Side-chain changes in a minibinder for a BrnT family toxin

The starting design was an 84-residue minibinder that laid several strands and their neighboring loops against a bacterial BrnT family toxin.

Target sequence: MKFEWDEEKNKTNQIKYGISFDVAREIFDDPFTLSFLDERFNYLEERWISIGQSKNDKIIVVAHLFYNEKGEEIIRIISARKATQKERKAYEKI

Starting binder sequence: PKIVYRVFELEDGRYVIYIREVPKRDSYKAYEIDKFERDGDILTLTFDGKTERFRILQIYTNVPPRIKYKGVPATKIYTARLIQ

Folding the sequences together gives this model.
């Protein structure tokens, strides 16, 4: 599995939300991470919302693409933020 | 502390249960399931020398990013709550 992102978006995400995409990618090593198709943006490409836990125990919501290229699974990170209390509860309940 | 359960159906037909105390990410244990029985929304699972019953909360059949157990992809995830 490979990760990619737009470095300008990584910079703006750190300013806006305090989360780098290097930290955001950590949730994909969390076996409890759940992923949902984001129906709001699924008109040209499949966008996913994943909720998982970073290595410093924060629950993070990551917007991303997921696709396969030449047999390699790729996650393209679009944005990342801390989970709201409601989202955290959902992650911890399921 | 709260205990969270995930049951994975693997591509090779095996089942694995992950058990974690929230919020500690790295506190989880994984056990291969010796016997998997489902009756409606009830799972009866034998693992780690014991048999436990769980209520299914949700089933995920599209599993991206692909979750793997010892290199084998999961094809289905059951979220569940222990019944005591």
């Amino acid at each position: 599995m490979k990760f990619e992102w737009d470095e300008e978006k990584n910079k703006t995400n750190q300013i806006k939300y305090g989360i780098s995409f290097d930290v955001a990618r950590e949730i994909f090593d969390d076996p409890f991470t759940l992923s949902f198709l984001d129906e709001r943006f699924n008109y040209l490409e499949e966008r996913w919302i994943s909720i998982g836990q970073s290595k410093n125990d924060k629950i993070i919501v990551v917007a991303h693409l997921f696709y396969n290229e030449k047999g390699e699974e790729i996650i393209r990170i679009i944005s990342a933020r801390k989970a709201t209390q409601k989202e955290r509860k959902a992650y911890e309940k399921i | 502390p709260k205990i969270v359960y995930r049951v994975f159906e693997l591509e090779d037909g095996r089942y694995v249960i992950y058990i974690r105390e929230v919020p500690k990410r790295d506190s989880y244990k994984a056990y291969e399931i010796d016997k998997f029985e489902r009756d409606g929304d009830i799972l009866t699972l034998t693992f780690d020398g014991k048999t436990e019953r769980f209520r299914i909360l949700q089933i995920y059949t599209n599993v991206p990013p692909r979750i793997k157990y010892k290199g084998v992809p999961a094809t289905k995830i059951y979220t569940a709550r222990l019944i005591q």

Binder residues V4, R6, Y18, R20 and Y28 gathered around F32, in a loop of the target. Nearby, the binder's R20 and R25 met a polar patch around target D30 and Q53, while its Y60, P64 and P65 lay on a hydrophobic surface formed by target L34, F36, W48 and F66. However plausible, all structures and binding effects described here are predictions, not measurements. Each round mutated the current lead, meaning the best binder so far.

Round 1 combined F to L at position 8 with R to D at position 25. F8 only grazed target P31, whereas R25 hydrogen-bonded to the backbone of target E26, D29 and Q53. The modelled interaction became much weaker, and the variant could not be placed with confidence. Aspartate was probably repelled by this acidic patch, although the two mutations were not tested separately.

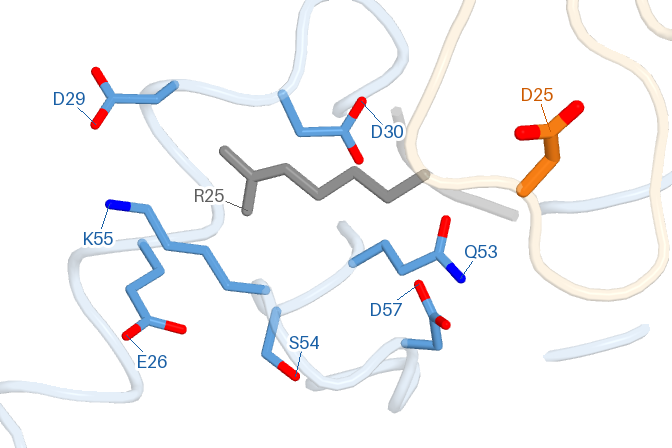
R to D at position 25, overlaid on the earlier pose, with the old side chain gray, the new one orange, and target residues including E26, D29, D30 and Q53 blue. In every panel, a dashed line is a polar contact in that particular model; some don't hold up in repeat predictions, and the text doesn't count them.

Round 2 changed Y to R at position 18, where the tyrosine rested on target P31 and F32. This was predicted to destabilize the complex severely, and no reliable pose emerged. A flexible, charged side chain is likely a poor substitute for a flat ring against proline and phenylalanine.

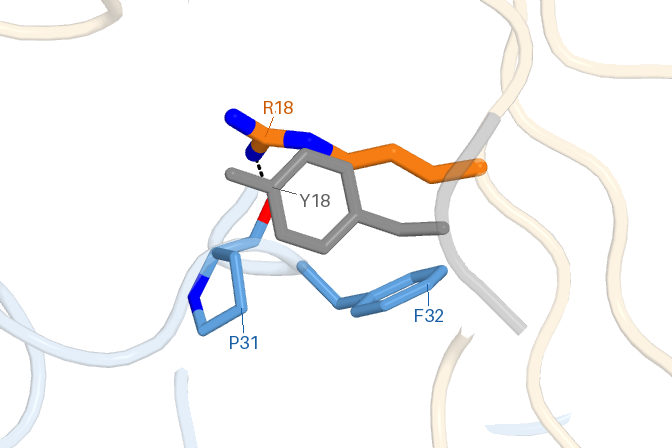
Y to R at position 18, beside target P31 and F32.

Round 3 paired K to H at position 2 with P to D at position 64. The lysine had touched target E92, and the proline target W48. The modelled interaction weakened sharply, leaving the binder's position uncertain. Putting a carboxylate against tryptophan may have been costly, as may removing a positive charge near glutamate.

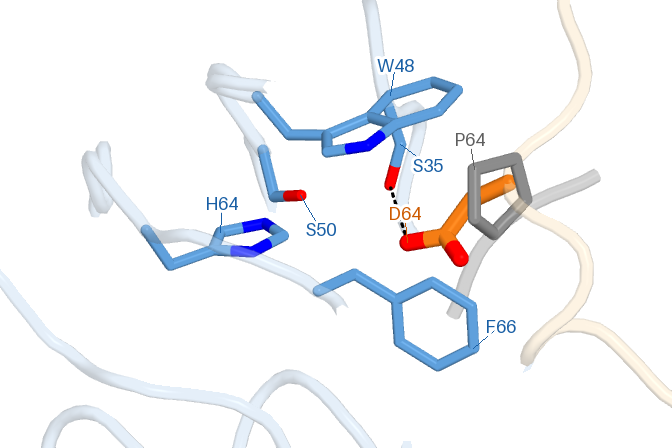
P to D at position 64, with target S35, W48, H64 and F66.

Round 4 introduced R to K at position 6 and Y to F at position 60. R6 lay against target F32 and L34 and hydrogen-bonded to the backbone of target Y91, while Y60 covered target L34 and F36. The pair was predicted to destabilize the complex. Without a trustworthy pose, the loss could not be traced to either mutation, and the starting design remained the current lead.

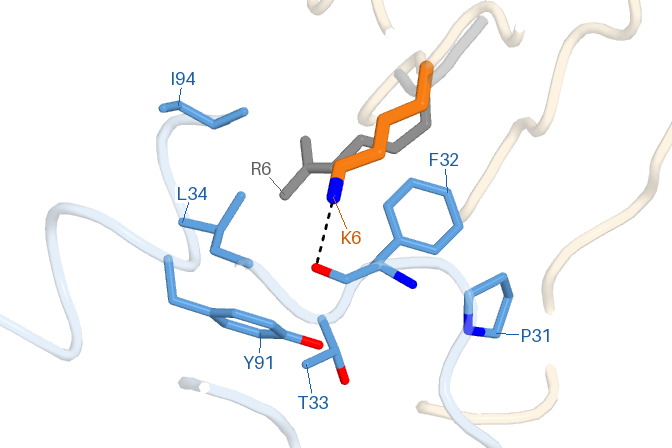
R to K at position 6, near target F32, L34 and Y91.

In round 5 the mutation was V to M at position 4, on the first strand, where valine contacted target F32 and E92. The modelled interaction grew much stronger, and this variant became the current lead. Methionine kept those partners and also reached target Y91 and I94, though binder V22 lost contact with target E92. Its longer, unbranched chain probably filled space that valine could not.

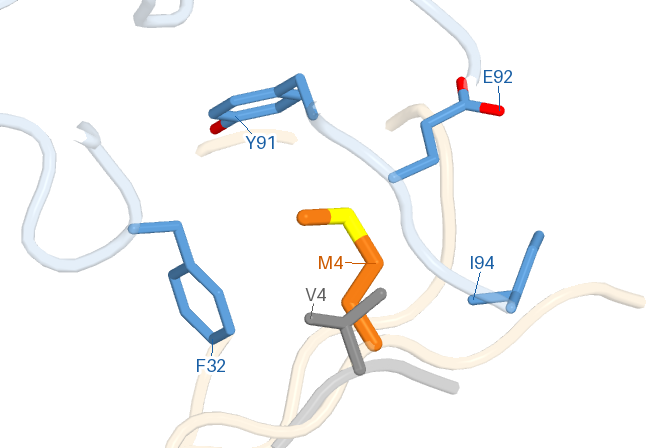
V to M at position 4, among target F32, Y91, E92 and I94.

Round 6 tried Y to W at position 18, the second-strand site facing target P31 and F32. A large destabilization of the complex was predicted. Tryptophan touched the same residues, so the contacts do not explain the result. Its larger ring system may have fitted the space poorly.

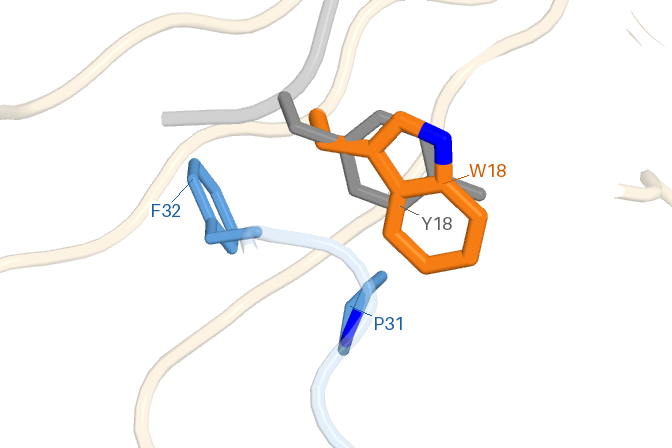
Y to W at position 18, with target P31 and F32.

Round 7 made the change R to Y at position 25. In the current lead, this loop arginine hydrogen-bonded to the backbone of target E26 and Q53 and lay along target D29, D30, S54 and K55. The modelled interaction was about as strong as before, and arginine was retained. Tyrosine still bonded to the target E26 backbone and rested on target Q53 to K55, suggesting that a positive charge was not essential here.

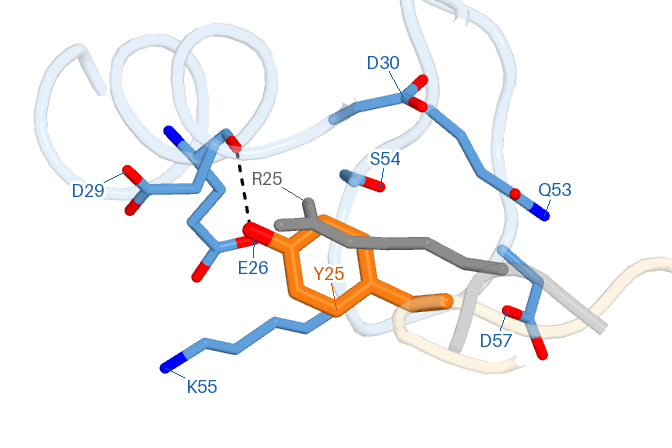
R to Y at position 25, near target E26, Q53, S54 and K55.

Round 8 replaced the same arginine, with its bonds to the target backbone, by mutating R to S at position 25. The modelled interaction became far weaker. Serine touched target Q53 and hydrogen-bonded to target D57, but no longer reached target E26, and binder P23 lost its backbone bond to target Q53. Unlike arginine and tyrosine, serine was probably too short to span the patch.

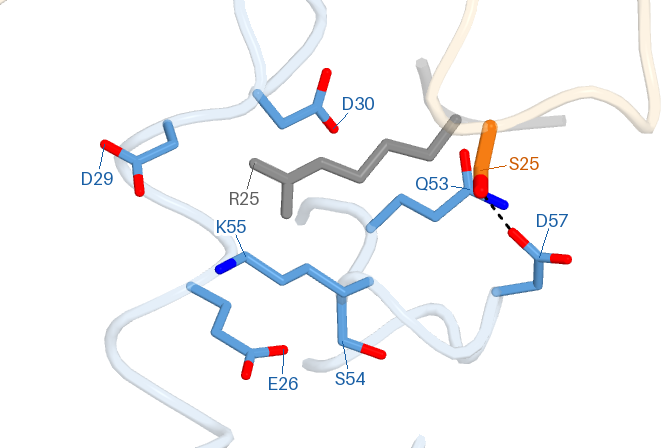
R to S at position 25, with target E26, Q53 and D57.

Round 9 brought together two loop mutations, K to R at position 2 and R to W at position 66. K2 now touched target I94, while R66 lay on target M1, F28, F66 and I75 and hydrogen-bonded to target S35. The pair was predicted to stabilize the complex, and both mutations were carried forward. R2 formed a salt bridge with target E92, and W66 nestled against target M1, F28, S35, W48, H64 and F66. Binder M4 and R6 gave up contacts with target I94 and L34, respectively. The new charge pair, the indole in its largely aromatic surroundings, or both could account for the gain.

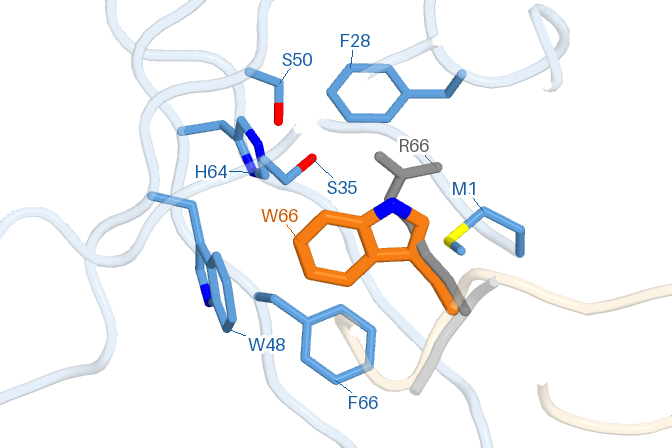
R to W at position 66, among target M1, F28, S35, W48, H64 and F66.

Round 10 tested R to W at position 20 with R to K at position 25. R20 formed a salt bridge with target D30 and hydrogen bonds with target Q53 and Y91, and R25 bonded to the target backbone at E26, D29 and Q53. The result was a much weaker modelled interaction. W20 lay against target F32, Q53 and Y91 without those polar bonds, and K25 touched only target D57. Dismantling this network was the likely cause, though each mutation's share is unknown.

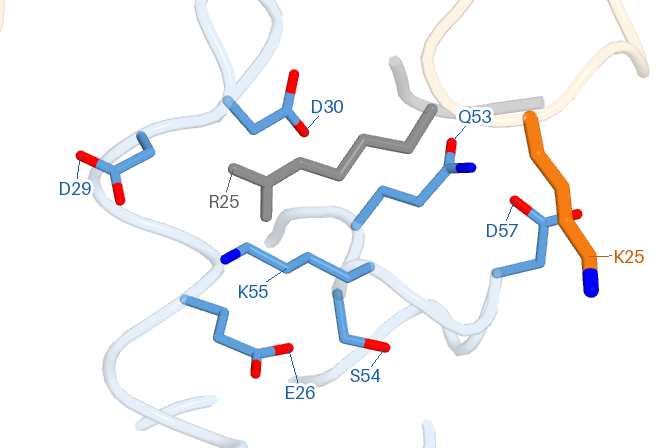
R to K at position 25, near target E26, D29, Q53 and D57.

Round 11 combined Y to F at position 60 with P to I at position 65. Y60 contacted target L34 and F36, and P65 contacted target W48 and F66. Predicted stability hardly changed, so neither was kept. F60 preserved the tyrosine's contacts, suggesting that the hydroxyl mattered little, while I65 retained only target F66. This hints, without proof, that the lysine at position 6 caused the loss in round 4.

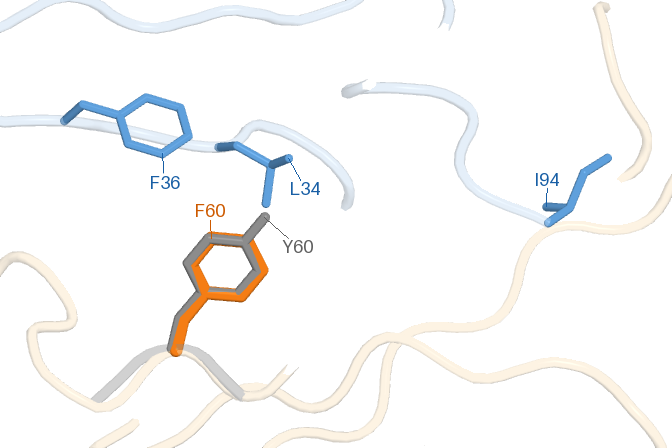
Y to F at position 60, with target L34, F36 and I94.

Round 12 changed M to I at position 4, where methionine lay against target F32, Y91 and E92. The mutation was predicted to destabilize the complex greatly. Isoleucine touched target F32, E92 and I94 but missed Y91, and binder R2, R6 and R25 each lost a polar link to the target. Both isoleucine and valine branch close to the backbone, so shape probably mattered here more than hydrophobicity alone.

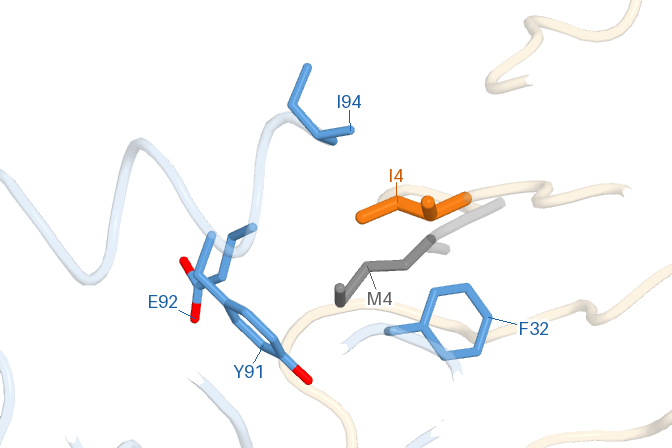
M to I at position 4, beside target F32, Y91, E92 and I94.

Round 13 introduced R to W at position 6 and P to H at position 23. R6 hydrogen-bonded to the backbone of target F32 and Y91, and the P23 backbone bonded to target Q53. The modelled interaction stayed roughly level, and the current lead stood. W6 spread across target P31 to L34 and bonded to the target I94 backbone, whereas H23 made only glancing contact. The broader packing may have offset lost polar bonds, including the salt bridge from binder R2 to target E92.

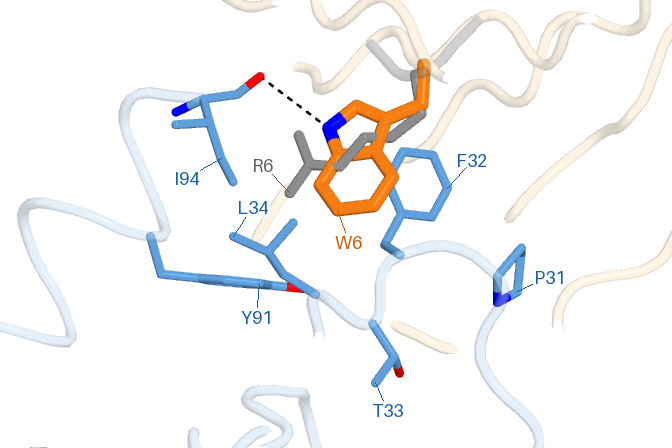
R to W at position 6, with target P31, F32, T33, L34 and I94.

Round 14 made the single mutation R to H at position 20, replacing the arginine that rested on target F32 and linked target D30, Q53 and Y91. The modelled interaction weakened greatly. Histidine kept only the contact with target F32. Shorter and mostly uncharged, it apparently could not reproduce arginine's polar bonds, which tryptophan had also lost.

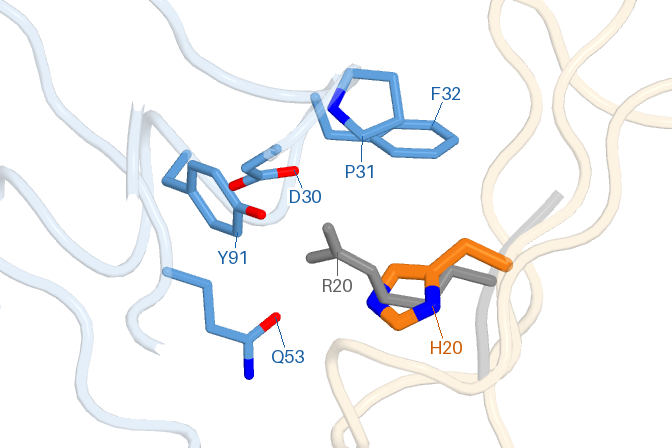
R to H at position 20, near target D30, F32, Q53 and Y91.

Round 15 paired P to G at position 23 with Y to T at position 28. P23 bonded through its backbone to target Q53, and Y28 leaned on target P31 and F32. Together they were predicted to stabilize the complex, and the variant became the current lead. G23 kept the backbone bond, while T28 scarcely reached the target. Binder R6 exchanged its bond to the target Y91 backbone for bonds at P31 and T33, and binder M4 regained target I94. The mutated residues' own contacts do not explain the gain, but a more flexible, less bulky loop may have let other residues settle.

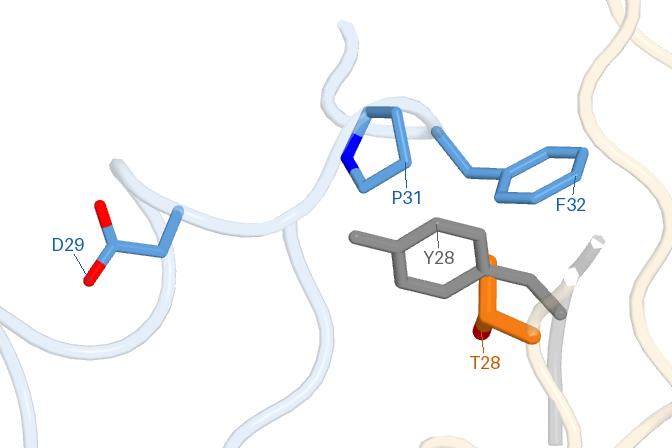
Y to T at position 28, with target D29, P31 and F32.

Round 16 tried F to W at position 8, which by now rested on target P31. The predicted stability of the complex was essentially unchanged, and phenylalanine stayed. Tryptophan likewise contacted only target P31, so its extra surface seemed to find little use.

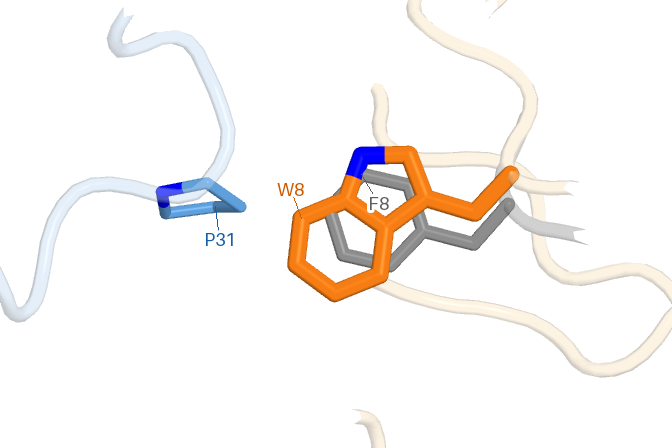
F to W at position 8, beside target P31.

Round 17 combined Y to F at position 18 with A to V at position 74. Y18 lay on target P31 and F32, while A74 had no consistent contact with the target. The modelled interaction held about steady, and neither mutation was adopted. F18 kept the tyrosine's partners, and V74 remained out of steady contact. Given the results for arginine and tryptophan, position 18 seemed to need a single aromatic ring, with or without a hydroxyl.

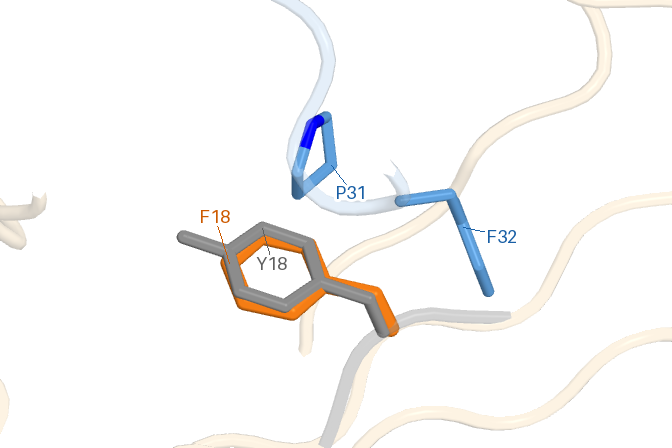
Y to F at position 18, next to target P31 and F32.

The best design overall was therefore the one from round 15, with a much stronger modelled interaction than the start and a confidently predicted interface. It carried K to R at position 2, V to M at position 4, P to G at position 23, Y to T at position 28 and R to W at position 66.

Final binder sequence: PRIMYRVFELEDGRYVIYIREVGKRDSTKAYEIDKFERDGDILTLTFDGKTERFRILQIYTNVPPWIKYKGVPATKIYTARLIQ

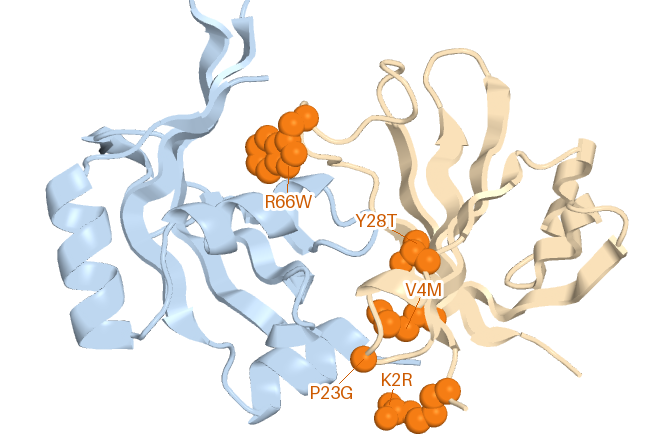
The whole final complex, with the target pale blue, the binder pale orange and the side chains that differ from the start as orange spheres.

For this target, the predictions favor a close fit around its P31, F32 and Y91. That means unbranched methionine at binder position 4 and tyrosine or phenylalanine at position 18. Toward the polar patch, they favor arginine at position 20 to link target D30, Q53 and Y91, and a long hydrogen-bond donor, arginine or tyrosine, at position 25. Tryptophan at position 66, facing target W48 and F66, was favored together with arginine at position 2, as was glycine at position 23 with threonine at position 28, though each only as a pair. Positions 6, 8, 60 and 65 appeared to allow some variation. The predictions argue against valine or isoleucine at position 4, arginine or tryptophan at position 18, residues that break the polar network at position 20, and short side chains at position 25. On weaker evidence from paired mutations, they also discourage lysine at positions 6 and 25 and aspartate at positions 25 and 64.